The surface that this nanobody covered on the pre-mRNA-splicing factor ISY1 homolog ran along the target's helices and onto the loop at its C-terminal end. The helices offered isoleucine, valine and leucine side chains among polar and charged neighbors, while the loop mixed arginines with hydrophobic residues.

Target sequence: MPHSQERRPFLASECNELPKAEKWRRQIISEISKKVAQIQNAGLGEFKIRDLNDEINKLLREKGHWEVRIKELGGPDYRVRI

Starting nanobody: EVKLVESGGGLVQPGGSLRLSCAASGSISSLLKVGWYRQTPGKQRDLVADIMSFGILNYGDSVKGRFTISRDNTKNTVYLQMNSLKPEDTAVYYCYGESLHYGDYWGQGTQVTVSS

Folding the sequences together gives this model.
Amino acid sequence: MPHSQERRPFLASECNELPKAEKWRRQIISEISKKVAQIQNAGLGEFKIRDLNDEINKLLREKGHWEVRIKELGGPDYRVRI
Amino acid sequence: EVKLVESGGGLVQPGGSLRLSCAASGSISSLLKVGWYRQTPGKQRDLVADIMSFGILNYGDSVKGRFTISRDNTKNTVYLQMNSLKPEDTAVYYCYGESLHYGDYWGQGTQVTVSS
Repeated sequence: MPHSQERRPFLASECNELPKAEKWRRQIISEISKKVAQIQNAGLGEFKIRDLNDEINKLLREKGHWEVRIKELGGPDYRVRI
Repeated sequence: EVKLVESGGGLVQPGGSLRLSCAASGSISSLLKVGWYRQTPGKQRDLVADIMSFGILNYGDSVKGRFTISRDNTKNTVYLQMNSLKPEDTAVYYCYGESLHYGDYWGQGTQVTVSS
């Protein structure tokens, strides 16, 4: 049986368990890392570079939402204040 | 740990220029994204410009062709050259950085006022 059926919620506010929110944040970090490695490959076409850049930026915004949620749930504050 | 401090804001006449600087206390090259946002009272922060670690630049539509973002990793500094300034560019400008593992960093902001 595929084990990957638990999917990251679209809204971080739907997650009420700190350990799960931390897991989702780490999953997003892993996704970003893979795309950053891809975009650094020589020979990519302009459309692929643009797509990867857009995906990275979307994932960065999502990571930020999860970091807010983690703090709401009593976890670490990954956001740096001014 | 990265701390960001902006400088270079001030009062300038329409058509004038300003250069903003953002000095970082940690290595700026470790950030996945670094750039500038601006905010007027009662509004959300809007992207002005950013630089991705892999070299891609992004500009807000209203500043394209007038503003230039750059960085100098040896000086650990990000710059925003603002030319042909307009009254609508009046805002608090924030330096912004984002790391992969530690979330985002914001400076305290520097006021830019474009007025005759």

Every structure and outcome here reflects a prediction model's reading of the interface, and none was measured in a laboratory. Residues are numbered sequentially along each chain, without an antibody numbering scheme. In each round, a script made one or more swaps in the working design, meaning the best design up to that point.

Round 1 changed glutamate 98 to lysine and leucine 100 to phenylalanine, both in the binder's CDR3 loop. Glu98 had rested against target Leu60, and Leu100 against target Ile29 and Ile32. In the computational screen, the pair was predicted to weaken binding. The variant could not be placed reliably on the target, so no contacts showed whether the reversed charge or the larger ring was responsible.

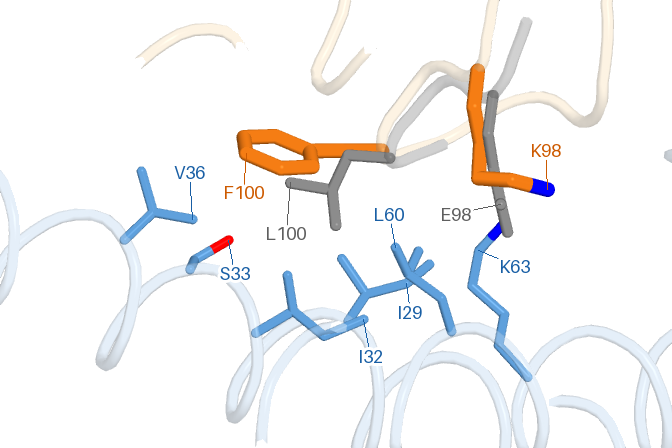
Binder leucine 100 to phenylalanine and glutamate 98 to lysine, with old side chains gray, new ones orange, and target residues including Ile29, Ile32, Leu60 and Lys63 blue. The close-ups each come from a single predicted structure, whose polar contacts are dashed; the text goes by what most predictions agree on, which may be fewer bonds.

Round 2 swapped methionine 52 to asparagine in CDR2 and tyrosine 105 to lysine in CDR3. Met52 had leaned on target Asn57, whereas Tyr105 had no consistent partner. With these swaps in place, the binder was expected to hold the target more loosely. Its position became uncertain. Both swaps traded hydrophobic surface for polar groups, but their effects could not be separated.

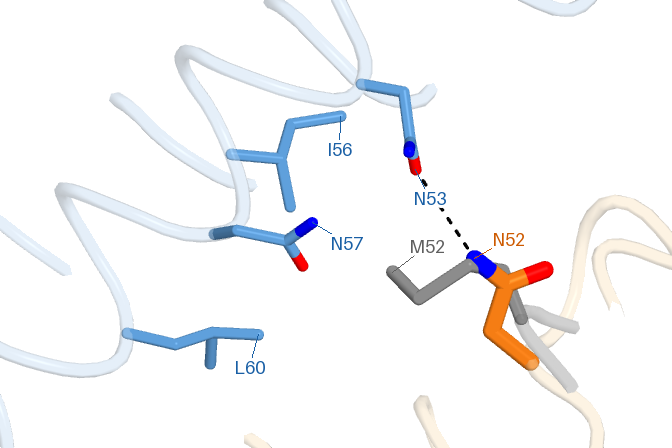
Binder methionine 52 to asparagine, near target Asn53, Ile56, Asn57 and Leu60.

Round 3 took the binder's isoleucine 56 to serine and leucine 100 to serine. The former had touched target Asn53, the latter target Ile29 and Ile32. As modelled, this mutant looked like a step backward. No dependable binding arrangement emerged, possibly because small, polar serines could not replace the packing of branched hydrocarbon side chains.

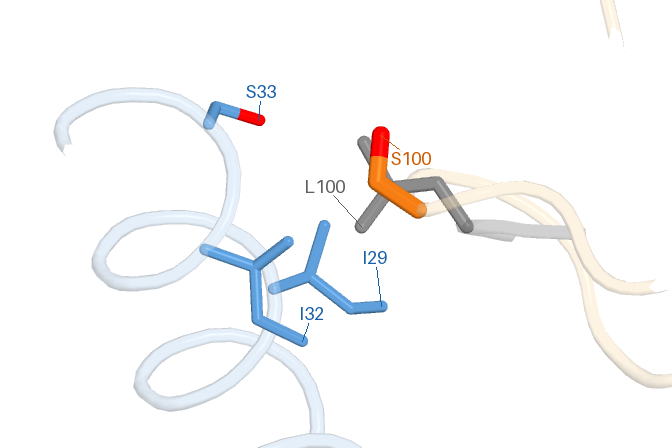
Binder leucine 100 to serine, beside target Ile29, Ile32 and Ser33.

Round 4 combined methionine 52 to tyrosine with leucine 100 to phenylalanine, replacing the binder's contact with target Asn57 and its packing against target Ile29 and Ile32. The screen predicted weaker binding. The model did not settle on a placement, and crowding by either new ring was only a possible explanation.

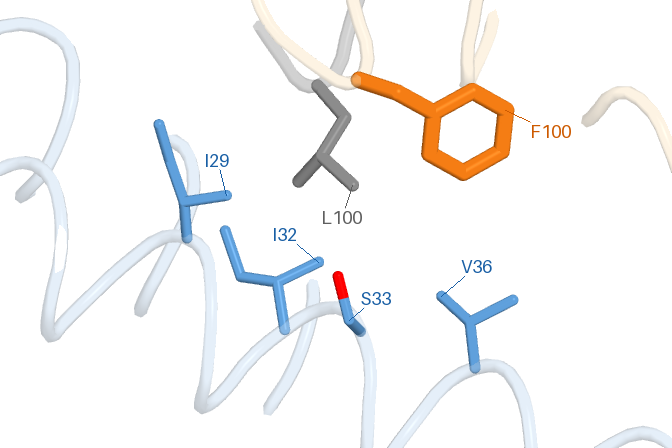
Binder leucine 100 to phenylalanine, with the variant laid onto the earlier design's pose beside target Ile29, Ile32, Ser33 and Val36.

Round 5 changed lysine 33 to aspartate in CDR1, where the lysine had made a hydrogen bond to target Asn57. Once this swap was made, the binder was predicted to bind far more loosely, and it could no longer be positioned with confidence. Aspartate is shorter than lysine, opposite in charge and unable to donate that bond, so the cost may have come from the new carboxylate as much as from the missing lysine.

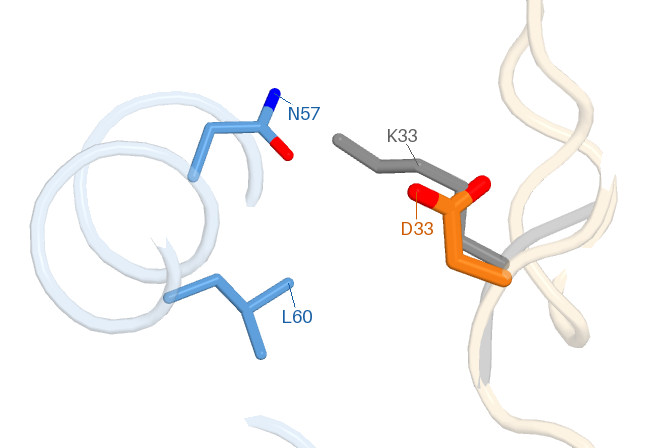
Binder lysine 33 to aspartate, with target Asn57 and Leu60.

Round 6 swapped leucine 32 to tryptophan and glutamate 98 to methionine. Both original binder residues had lain against target Leu60. In the prediction, this mutant looked like a setback. There was no trustworthy structure to inspect, although tryptophan may have been too bulky for the site. The starting sequence remained the working design.

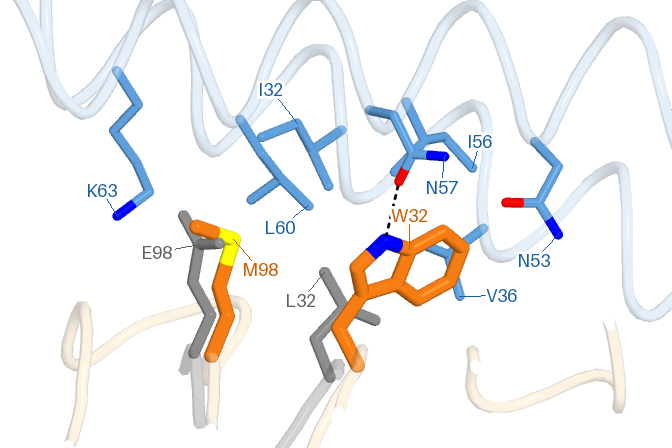
Binder leucine 32 to tryptophan and glutamate 98 to methionine, among target residues including Val36, Asn57, Leu60 and Lys63.

Round 7 changed the binder's leucine 32 to methionine and aspartate 104 to serine. The leucine had touched target Leu60, and the aspartate had formed a salt bridge with target Arg79. In the screen, the pair was predicted to strengthen binding, and both swaps entered the working design.

Met32 reached target Val36 as well as Leu60, and the backbone of Ser104 hydrogen-bonded to the backbone of target Tyr78. Elsewhere, binder Ile56 met target Ile49 and binder Asn58 bonded to target Arg50, although binder Glu98 now sat near the like charge of target Glu67. Broader packing or the backbone pairing may have outweighed the lost salt bridge, but neither swap could be credited alone.

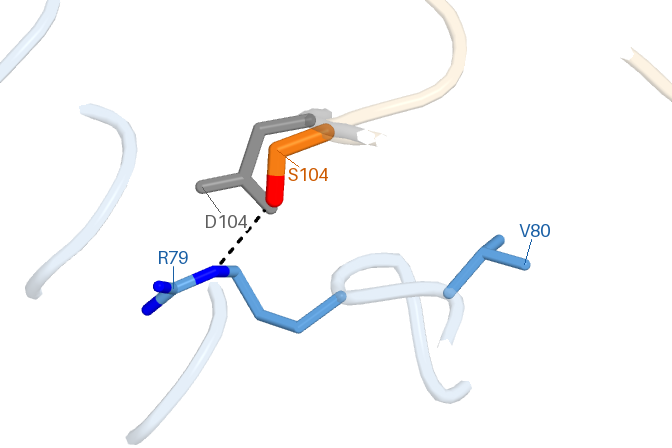
Binder aspartate 104 to serine, next to target Arg79 and Val80.

Round 8 took phenylalanine 54 to tyrosine in CDR2. The phenylalanine ring had nestled among target Val36, Ile39, Asn53 and Ile56. With tyrosine there, the binder was expected to bind more tightly, and the swap was carried forward.

Tyr54 kept all of that packing and added a hydrogen bond to target Asn53, while the bond from binder Asn58 to target Arg50 disappeared. Tyrosine probably suited this site because it was a hydrophobic patch with a polar edge, where a ring could cover the hydrocarbon and a hydroxyl could be accommodated.

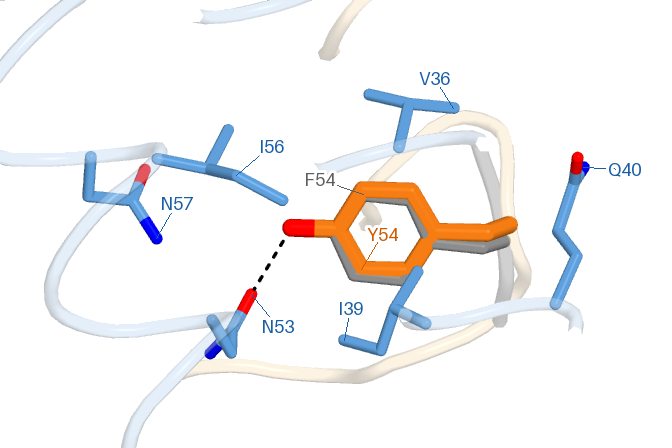
Binder phenylalanine 54 to tyrosine, among target residues including Val36, Ile39, Asn53 and Ile56.

Round 9 paired methionine 32 to phenylalanine with tyrosine 54 to methionine. Met32 had spanned target Val36 and Leu60, and Tyr54 had covered the neighboring patch while bonding to target Asn53. Frankly, the modelled mutant looked like a large step backward. It had no reliable placement. Removing the ring at position 54 was a plausible cause, as was adding a rigid one at position 32.

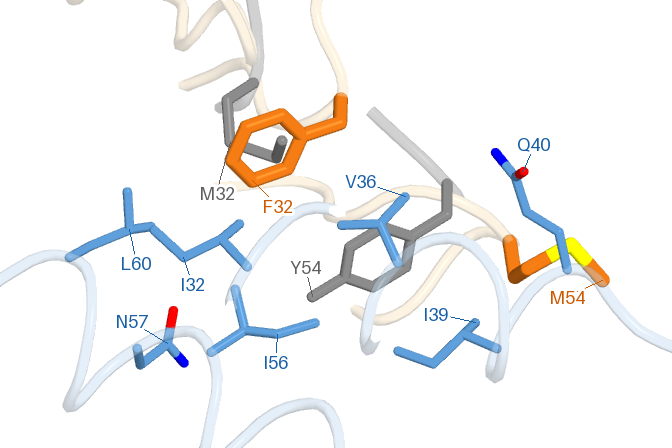
Binder tyrosine 54 to methionine and methionine 32 to phenylalanine, near target residues including Val36, Ile39, Ile56 and Leu60.

Round 10 changed only methionine 52 to tyrosine, at the binder position that rested on target Asn57. The screen predicted much weaker binding. Tyr52 hydrogen-bonded to that asparagine, and binder Ser104 gained a backbone bond with target Arg81, but the bonds from binder Lys33 to target Asn57 and from binder Asn58 to target Asn53 were lost. The larger ring may have disturbed its neighbors, which would explain why new hydrogen bonds brought no net benefit.

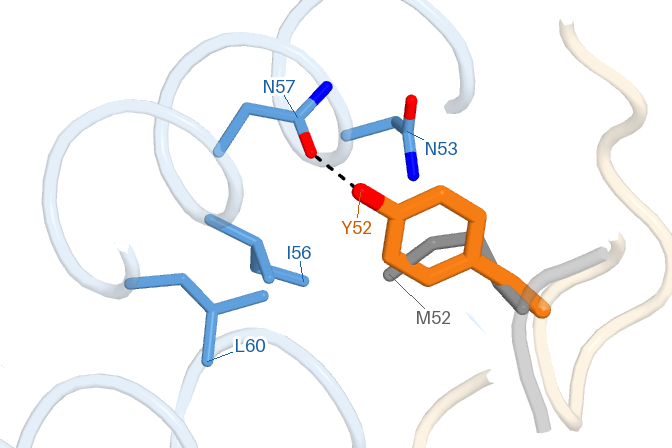
Binder methionine 52 to tyrosine, beside target Asn53, Ile56, Asn57 and Leu60.

Round 11 swapped the binder's isoleucine 56 to proline and tyrosine 105 to phenylalanine. The isoleucine had contacted target Ile49 and Asn53, and the tyrosine had only grazed target Arg81. With both swaps made, the binder was predicted to bind about as before, so neither was kept. Pro56 retained target Asn53 but lost Ile49, Phe105 settled against target Arg81, and binder Asn58 lost its bond to target Asn53. The gains and losses may have cancelled.

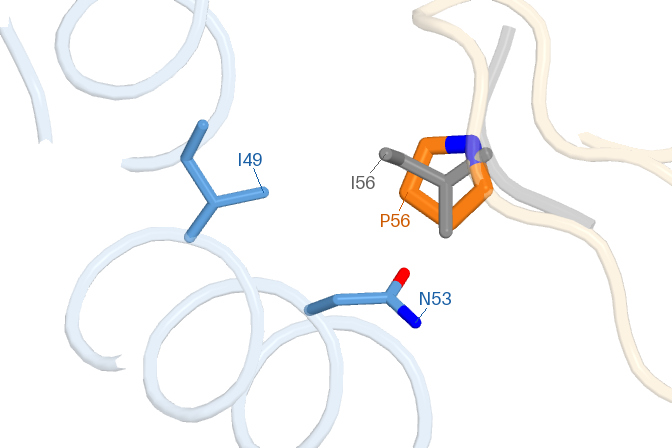
Binder isoleucine 56 to proline, with target Ile49 and Asn53.

Round 12 changed methionine 32 back to leucine and glutamate 98 to leucine. Met32 had touched target Val36 and Leu60. Glu98 had lain on target Leu60 and formed a salt bridge with target Lys63, while sitting close to target Glu67. As computed, this mutant looked like an improvement, and it became the working design.

Both leucines pressed against target Leu60. Binder Leu100 gained packing with target Lys63, binder Ser104 paired its backbone with that of target Arg81, and the framework residue Trp106 bonded to the backbone of target Arg79. Meanwhile, binder Lys33 and Met52 let go of target Asn57, and binder Ile56 left target Ile49. Removing a negative charge near target Glu67 may have helped CDR3 settle, although the swaps were not tested separately.

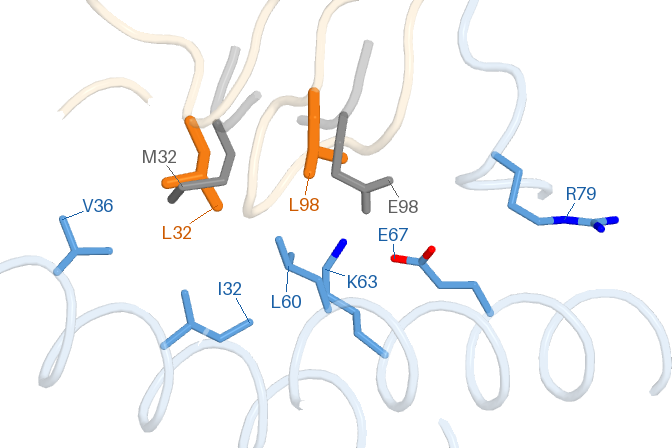
Binder methionine 32 to leucine and glutamate 98 to leucine, near target residues including Val36, Leu60, Lys63 and Glu67.

Round 13 took serine 104 to threonine. The serine had made backbone bonds with target Tyr78 and Arg81 and rested on target Arg79. In the screen, this swap was predicted to leave binding essentially unchanged, and serine stayed. Thr104 kept the same contacts, and binder Leu100 added a backbone hydrogen bond to target Lys63. An extra methyl group probably mattered little where the main chain did the bonding.

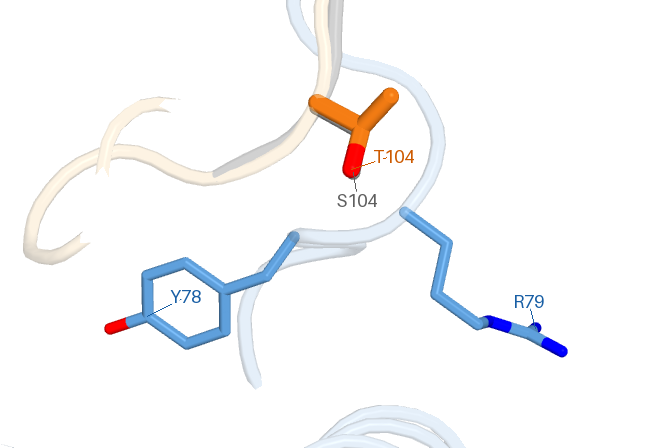
Binder serine 104 to threonine, beside target Tyr78 and Arg79.

Round 14 combined tyrosine 54 to asparagine with leucine 100 to lysine. Tyr54 had occupied the patch around target Val36 and Asn53, while Leu100 had contacted target Ile29, Ile32 and Lys63 and made a backbone bond to target Arg25. Once these swaps were in, the binder was expected to hold on far more loosely. It took up a different pose, with Asn54 just brushing target Ile49 and Lys100 lying against target Gln40 and bonding to it through the backbone. Making both hydrophobic side chains polar probably removed the anchoring of the earlier arrangement.

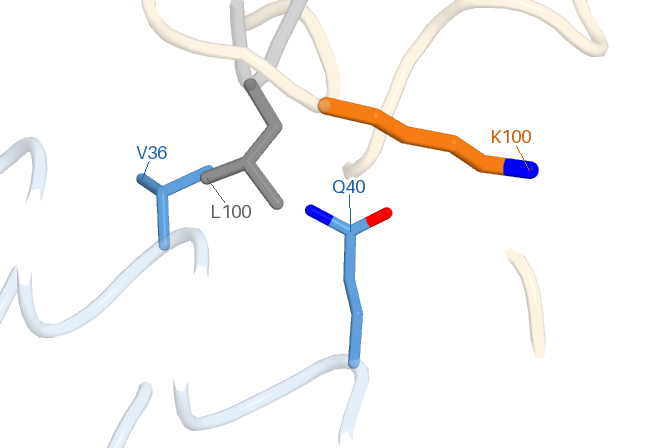
Binder leucine 100 to lysine, with the old binder laid onto the variant's pose near target Val36 and Gln40.

Round 15 changed tyrosine 54 to isoleucine, replacing the ring that touched target Val36, Ile39, Asn53 and Ile56. The modelled mutant looked like a step backward. Ile54 reached only target Ile39 and Gln40, and the hydrogen bond to target Asn53 was gone. Hydrophobicity alone seemed insufficient here, since a short, branched side chain could not span what the ring had covered.

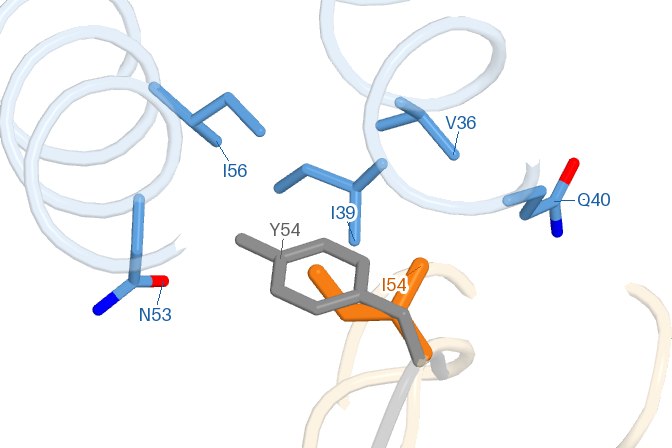
Binder tyrosine 54 to isoleucine, among target Val36, Ile39, Gln40, Asn53 and Ile56.

Round 16 swapped serine 104 to arginine, where the binder ran alongside target Tyr78, Arg79 and Arg81. The screen predicted weaker binding. Arg104 kept the backbone bond with target Tyr78, lost the one with Arg81, and lay against the similarly charged Arg79. Binder Trp106 also lost its bond to target Arg79, though binder Leu100 gained a backbone bond to target Lys63. Repulsion between the arginines likely loosened the pairing with the loop.

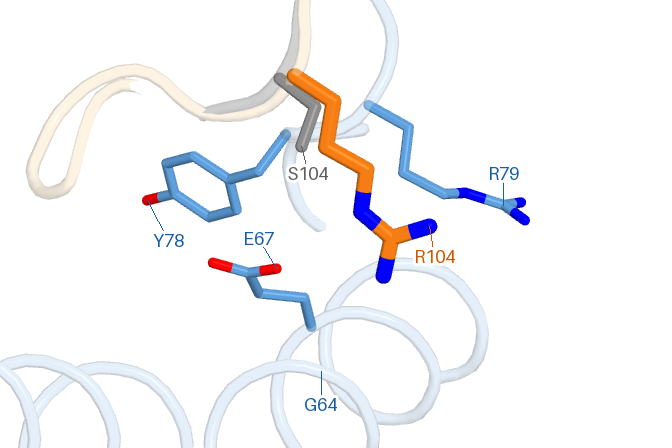
Binder serine 104 to arginine, with target Gly64, Glu67, Tyr78 and Arg79.

Round 17 changed the binder's serine 53 to isoleucine. This CDR2 serine had made only glancing contact with target Gln40. With isoleucine in its place, predicted binding was much as before, and the swap was not kept. Ile53 merely skimmed target Val36 and Gln40, which suggested that it buried too little surface to matter.

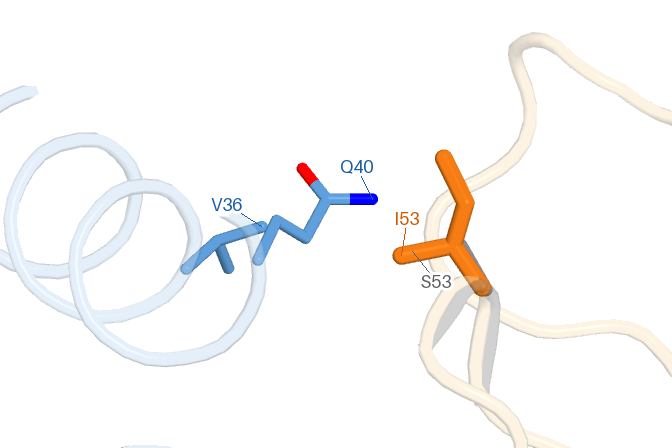
Binder serine 53 to isoleucine, near target Val36 and Gln40.

Round 18 took leucine 32 to lysine and serine 104 to tryptophan. Binder Leu32 had rested on target Leu60, and Ser104 had paired with the target's terminal loop. In the prediction, this mutant looked like a major setback. Lys32 found no stable partner, whereas Trp104 preserved the serine's contacts, and binder Leu100 exchanged its packing against target Lys63 for a backbone bond. The contacts pointed toward the cost of putting a charge beside target Leu60, but a contribution from the bulky tryptophan could not be excluded.

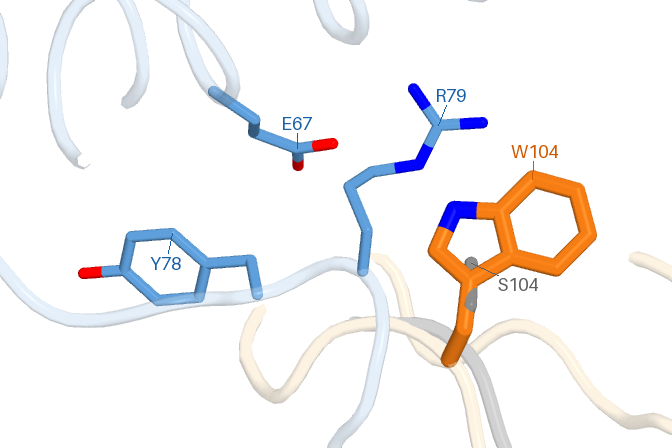
Binder serine 104 to tryptophan, beside target Glu67, Tyr78 and Arg79.

Round 19 changed the binder's isoleucine 56 to tyrosine and histidine 101 to tyrosine. The isoleucine had touched target Asn53, and the histidine had leaned on target Ile29 while making a backbone bond to target Arg25. In the screen, the pair was predicted to leave binding about the same, and the working design stood. Tyr56 added contact with target Ile49, while Tyr101 kept the bond to target Arg25 but lost Ile29. Binder Leu100 also gained a backbone bond to target Lys63. Packing gained in one place may have offset packing lost in another.

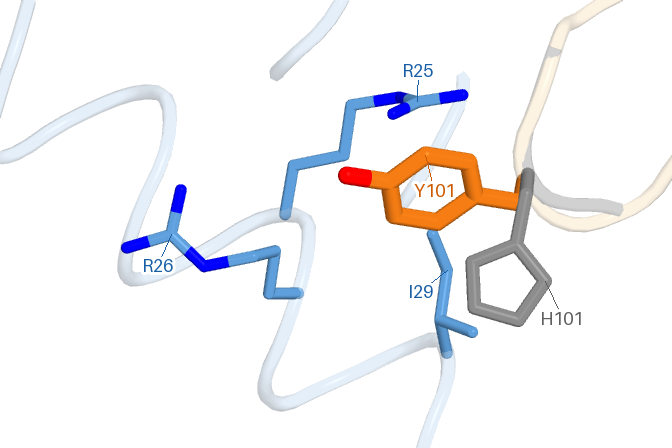
Binder histidine 101 to tyrosine, with target Arg25, Arg26 and Ile29.

The best design overall was the one from round 12. It carried phenylalanine 54 to tyrosine, glutamate 98 to leucine and aspartate 104 to serine, with position 32 back at its original leucine. It was predicted to bind far better than the starting nanobody, and its interface was modelled with confidence.

Final nanobody: EVKLVESGGGLVQPGGSLRLSCAASGSISSLLKVGWYRQTPGKQRDLVADIMSYGILNYGDSVKGRFTISRDNTKNTVYLQMNSLKPEDTAVYYCYGLSLHYGSYWGQGTQVTVSS

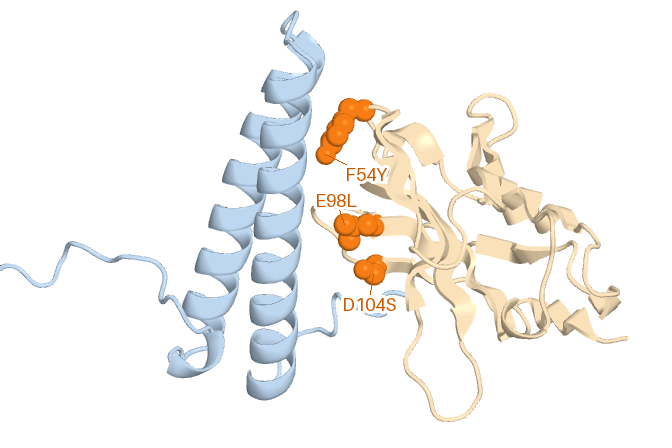
The whole final complex, with the target pale blue, the binder pale orange, and the changed binder side chains Tyr54, Leu98 and Ser104 as orange spheres.

Taken together, the predictions favored a binder that covered the hydrophobic face of the target's helices and paired its backbone with the terminal loop. The clearest preference was at binder position 54, where an aromatic ring spanned target Val36, Ile39 and Ile56, and tyrosine also bonded to target Asn53. Leucines at binder positions 32 and 98 covered target Leu60, and leucine at position 100 covered target Ile29 and Ile32, although the evidence for these came from paired swaps. Position 104 suited a small, neutral serine or threonine with its backbone bonded to target Tyr78 and Arg81. Binder Tyr102, Tyr105 and Trp106 extended the contact along that loop, while the backbone at positions 100 and 101 engaged target Arg25.

The predictions argued against aspartate at binder position 33, tyrosine at 52, loss of the ring at 54 and arginine at 104. Less directly, they also discouraged aromatic or charged residues at 32 and aromatic or polar ones at 100. Positions 53, 56, 101 and 105 tolerated some swaps without a predicted gain. Across the interface, the computed results favored side chains that matched the size and polarity of their site, and an extra hydrogen bond or salt bridge did not by itself signal a better design.